Client: The target is Beta-catenin-like protein 1: MELYFKYLDGMQAAEKKIEGEKHDMVRRGEIIDDDTEDEFYLRRLDAGLFVLQLNCYIMAEICNASIPQVRQRVHQILNMRGSSLKIVRHIIKEYAENIGDGKNQEFRESEQKRILDLLENF

The starting minibinder is: SPLASLSRAERRAYYRRRYAIPLSPILAPIIEDHLADLADEEDSDDEVIERIAYAARDRLEEQLA

Consultant: All structures and binding outcomes here are computed predictions, not measurements.

Client: In the first round, does S24R/I52W improve binding over the start? Binder S24 touches target Y57 and hydrogen-bonds to E111; binder I52 rests against target I58 and I62.

Consultant: No, predicted binding declines, so the start remains the parent sequence. Tryptophan keeps both partners, while arginine lands near target R114. Charge repulsion may contribute, though neither substitution is isolated.

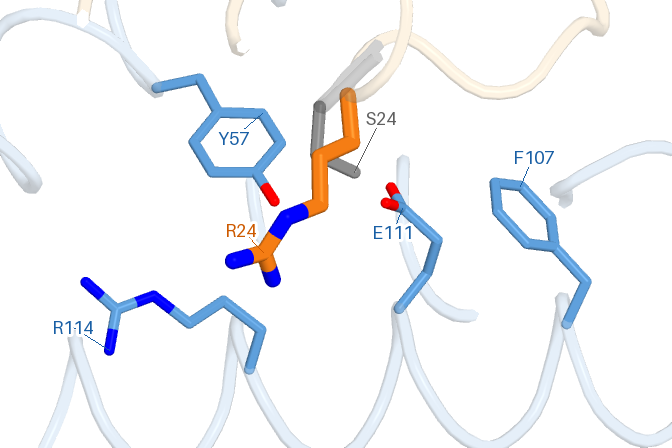
S24R beside target Y57, E111 and R114, with the old side chain gray, the new one orange and target residues blue. Only one of the repeated predictions is pictured each time, with dashes for its possible hydrogen bonds; some don't hold up in repeat predictions, and the text doesn't count them.

Client: Assess whether R18L damages binding. Binder R18 only grazes target F50.

Consultant: It doesn't; predicted binding improves greatly, and R18L joins the parent sequence. Leucine settles against F50, whose nonpolar ring probably suits it better than a charged group. Nearby, binder R11 gains a salt bridge to target D46, while binder R12 loses those to target D35 and D38.

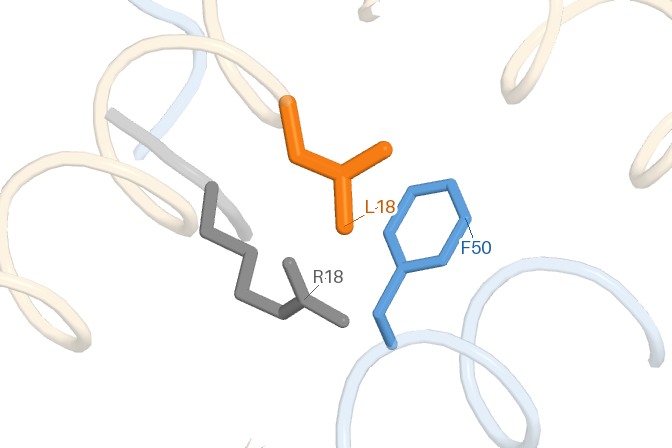
R18L beside target F50.

Client: If built, would A20V/D46I beat the parent sequence? Binder A20 brushes target G100; binder D46 hydrogen-bonds to the backbone of target M1 and E2.

Consultant: Probably not; it is predicted to fall far short. No reliable bound structure emerges, so contacts cannot show which substitution is responsible.

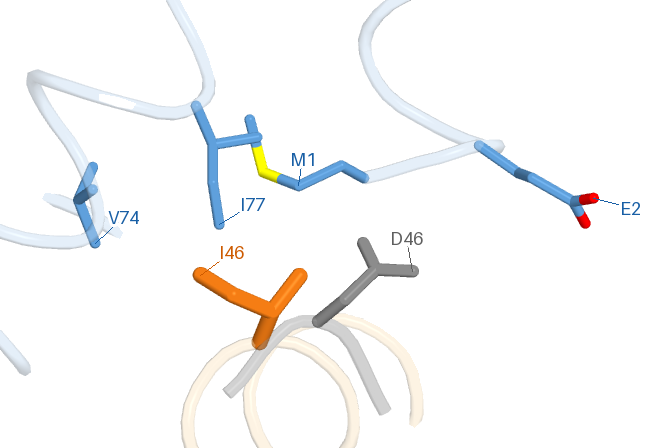
D46I beside target M1, E2, V74 and I77.

Client: Should I prioritize Y15L/D46N? It changes binder D46 again, along with Y15, which touches target L42 and L45 and hydrogen-bonds to the target's own D46.

Consultant: No, deprioritize it; predicted binding falls sharply, and the binder's placement is uncertain. Losing tyrosine's ring and hydroxyl may matter, but so may the asparagine.

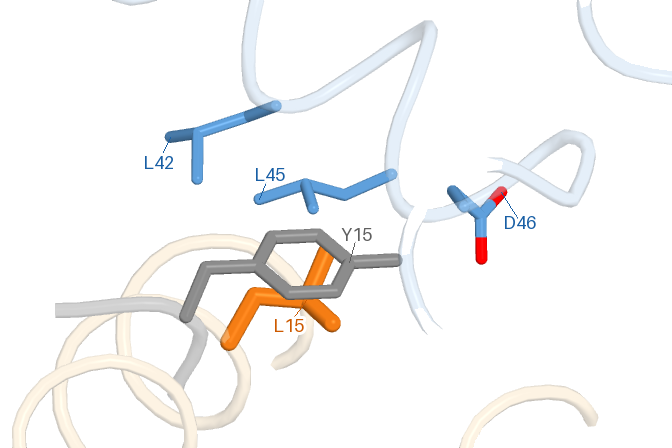
Y15L beside target L42, L45 and D46.

Client: Will L27F let the binder engage more strongly? Its L27 nestles against target L54, Y57 and I58.

Consultant: No, far less strongly in the prediction, with no dependable bound arrangement. A rigid, bulkier ring may not fit this hydrophobic patch.

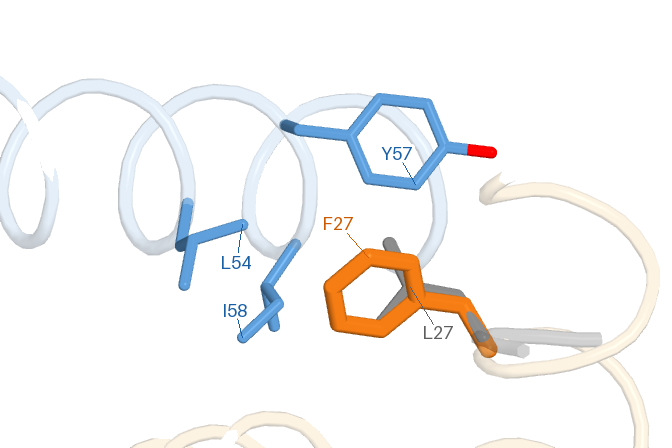
L27F beside target L54, Y57 and I58.

Client: Does L18V/A20G improve on the parent sequence? Binder L18 lies against target F50, and binder A20 hardly reaches target G100.

Consultant: No, predicted binding declines steeply, leaving no trustworthy complex to inspect. Valine might not reach F50, and glycine might loosen the binder's first helix.

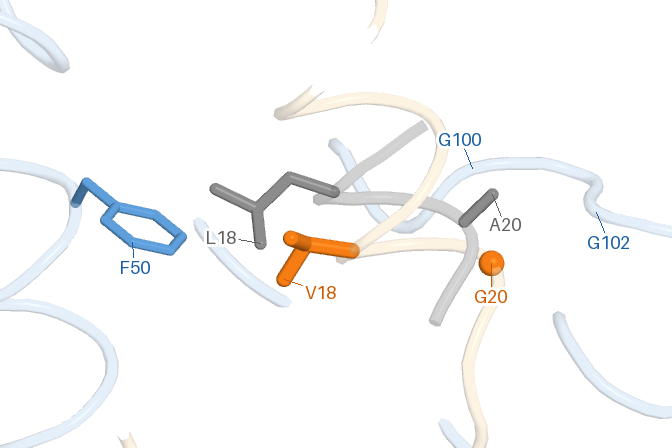
L18V/A20G beside target F50 and G100.

Client: Assess whether I52M harms binding. Binder I52 contacts target I58 and I62.

Consultant: It does; modelled binding suffers badly. Methionine keeps I58 but loses I62. Isoleucine's compact, branched shape probably fits here better than a longer, flexible chain.

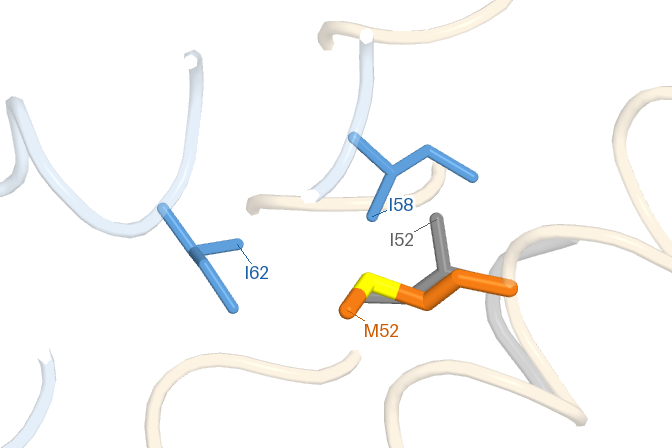
I52M beside target I58 and I62.

Client: Would D45L/D46S, once made, beat the parent sequence? Binder D45 forms a salt bridge with target R73. Binder D46 holds the backbone of target M1 and E2, close to E2's negative charge.

Consultant: Most likely, yes; predicted binding improves, and both substitutions carry forward. Binder L45 lies against target V70, R73, V74 and I77, while binder S46 keeps hydrogen bonds to target M1. Added hydrophobic contact and relief of charge repulsion could each help, but this round cannot separate them.

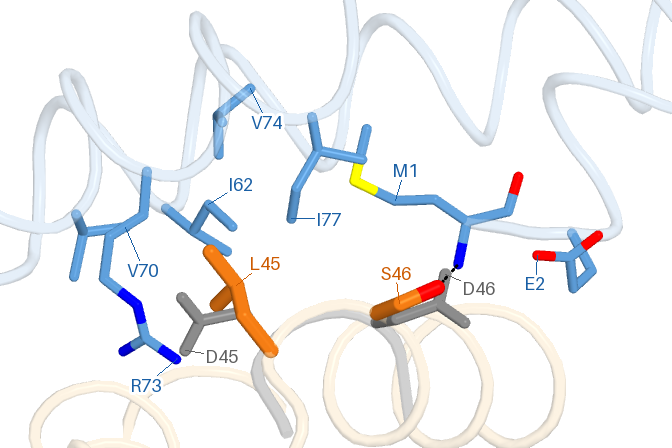
D45L/D46S beside target M1, E2, V70, R73, V74 and I77.

Client: Does R12E deserve priority? Binder R12 forms a salt bridge with target E39, hydrogen-bonds to D38's backbone and touches L42.

Consultant: Not particularly; predicted binding is about unchanged, so the parent sequence stays. Glutamate keeps only L42, while binder R8 switches its salt bridge from target E39 to D35. These charge pairs seem adaptable.

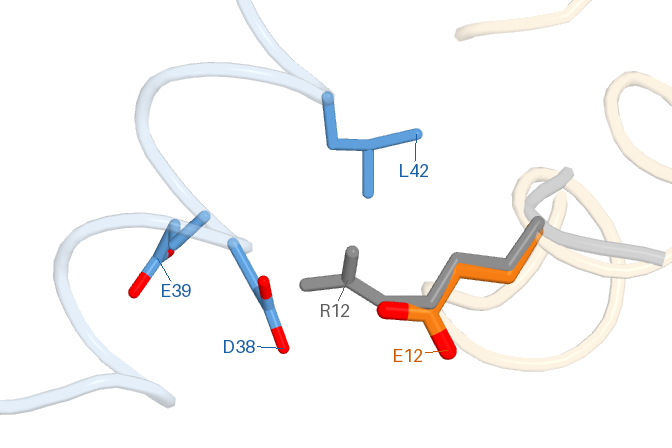
R12E beside target D38, E39 and L42.

Client: Will Y15L/I49Y strengthen engagement? Binder Y15 contacts target L42, L45 and D46; binder I49 meets target M1 and I62.

Consultant: No, it is expected to weaken. The leucine retains only target L45, while the new tyrosine touches target M1, I58 and M59 and hydrogen-bonds to N55. Losses at binder position 15 may outweigh those gains, or Y49 may itself fit poorly.

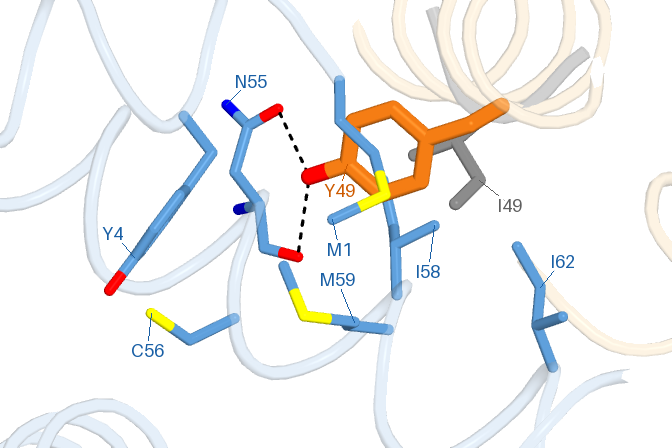
I49Y beside target M1, N55, I58, M59 and I62.

Client: Compared with the parent sequence, does I31S/D43Q bind better? Binder I31 leans on target E61 and I62; binder D43's backbone hydrogen-bonds to target R73.

Consultant: No, computed binding declines. Glutamine preserves the backbone bond, but serine makes no lasting contact. Lost packing at binder position 31 is a plausible cause, though not an isolated one.

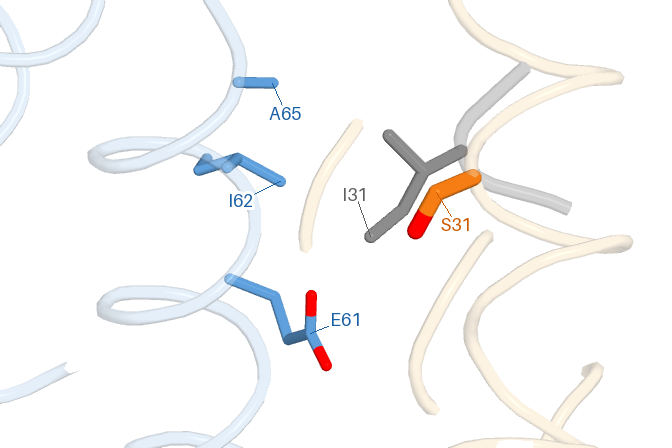
I31S beside target E61, I62 and A65.

Client: Assess whether L18F/L45A damages binding. Binder L18 meets target F50; binder L45 covers target V70, R73, V74 and I77.

Consultant: It does; predicted binding suffers greatly. Phenylalanine keeps F50 and adds target Y95, but alanine retains only R73. Uncovering that hydrophobic patch may be costly, and the larger ring may disturb binder Y15, which loses hydrogen bonds to the target's backbone.

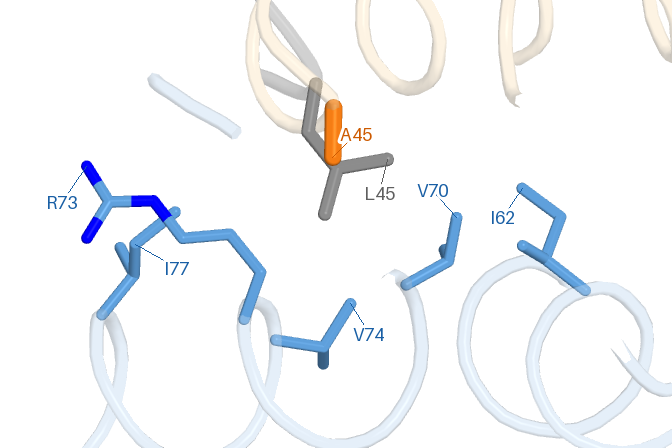
L45A beside target V70, R73, V74 and I77.

Client: If built, would R8S/Y15W outdo the parent sequence? Binder R8 pairs with target E39 and touches L42; binder Y15 sits against target L42, L45 and D46.

Consultant: Probably not; they are predicted to be about even, so neither substitution is kept. Serine only skims L42, but tryptophan still touches target L45 and hydrogen-bonds to D46. Another aromatic hydrogen-bond donor can apparently stand in for tyrosine.

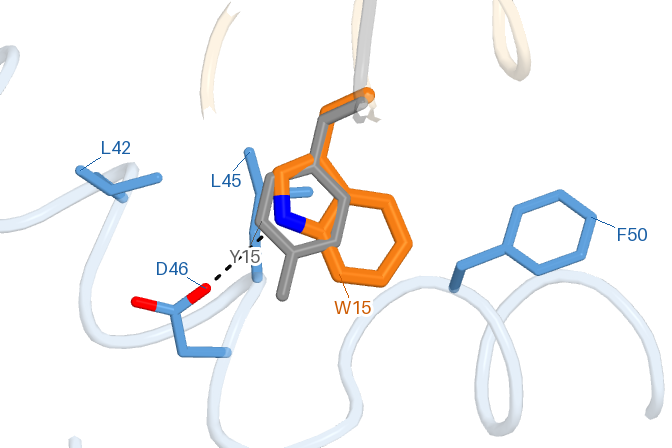
Y15W beside target L42, L45, D46 and F50.

Client: Should I prioritize Y19V? Binder Y19 contacts target L45, F50, Q53 and Y95, hydrogen-bonding to Q53 and, backbone to backbone, to G100.

Consultant: No; predicted binding falls. Valine retains only the backbone bond, probably being too short to span the surface that tyrosine covers.

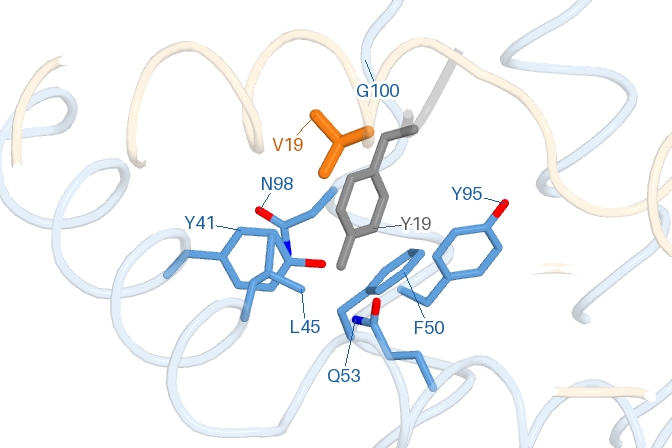
Y19V beside target L45, F50, Q53, Y95 and G100.

Client: Will Y15L/E50A let the binder engage more strongly? Binder Y15 touches target L42 and L45 and hydrogen-bonds to target D46; binder E50 rests against target L3 and hydrogen-bonds to its backbone.

Consultant: No, far less strongly, as modelled. Leucine makes no consistent contact with the target, and alanine still touches target L3 but loses the hydrogen bond. Every variant carrying Y15L is predicted to bind worse, which casts suspicion on it, although each also carries a second substitution.

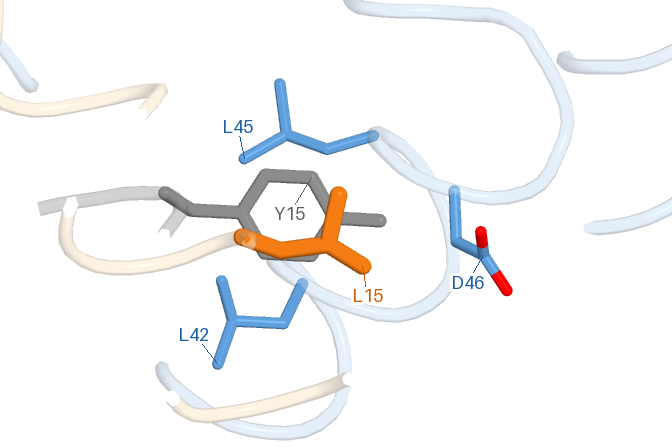
Y15L beside target L42, L45 and D46.

Client: Does Y19I improve binding over the parent sequence? Binder Y19 spans target L45, F50, Q53 and Y95.

Consultant: No, predicted binding declines. Isoleucine merely brushes target Y41, L42, L45 and G100. As with valine, hydrophobicity alone seems unable to replace the ring's reach and the hydrogen bond to target Q53.

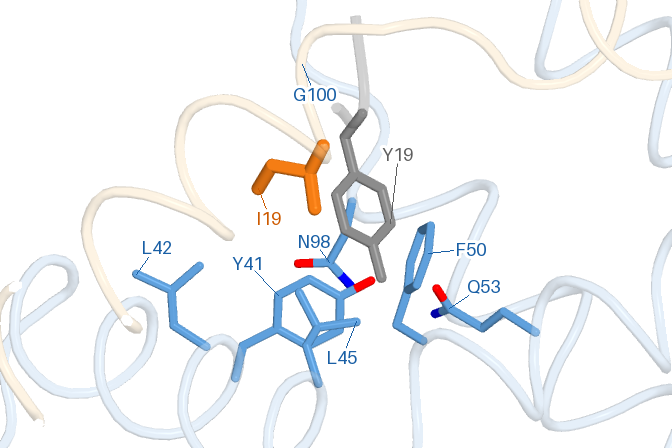
Y19I beside target Y41, L42, L45, F50, Q53 and G100.

Client: Which design comes out best overall?

Consultant: The one carrying R18L/D45L/D46S. It is predicted to bind far better than the start, with a confidently modelled interface. Its sequence is: SPLASLSRAERRAYYRRLYAIPLSPILAPIIEDHLADLADEEDSLSEVIERIAYAARDRLEEQLA

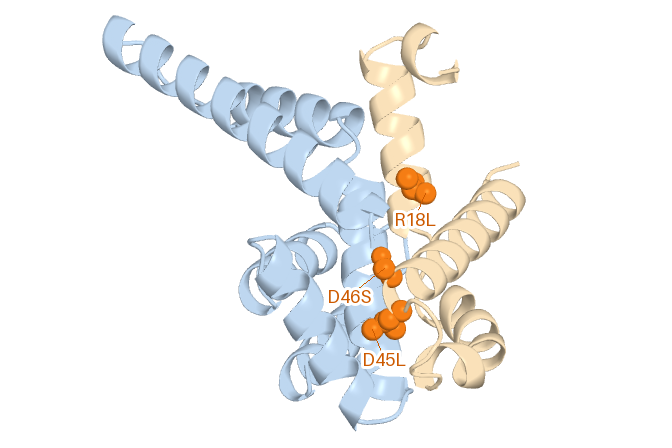
The whole final complex, with the target pale blue, the binder pale orange and the side chains of R18L/D45L/D46S as orange spheres.

Client: What does this target want from a binder?

Consultant: The predictions favor well-fitted hydrophobic side chains, supported by hydrogen bonds. On the binder's first helix, that means leucine at 18 against target F50, tyrosine at 19 reaching target Q53 and Y95, and an aromatic hydrogen-bond donor at 15 facing target D46. The charges at binder positions 8 and 12 appear to matter less.

On the other helices, they favor branched aliphatic residues: binder L27, I31, I49 and I52 around target I58 and I62, and binder L45 over target V70, V74 and I77. Alongside that leucine, serine at binder position 46 holds the backbone of target M1 without placing a negative charge near target E2.

They argue against phenylalanine at binder position 27, methionine at 52, and valine or isoleucine at 19. Leucine at 15, serine at 31, alanine at 45 and arginine at 24, close to target R114, also look unfavorable, though that evidence comes only from paired substitutions.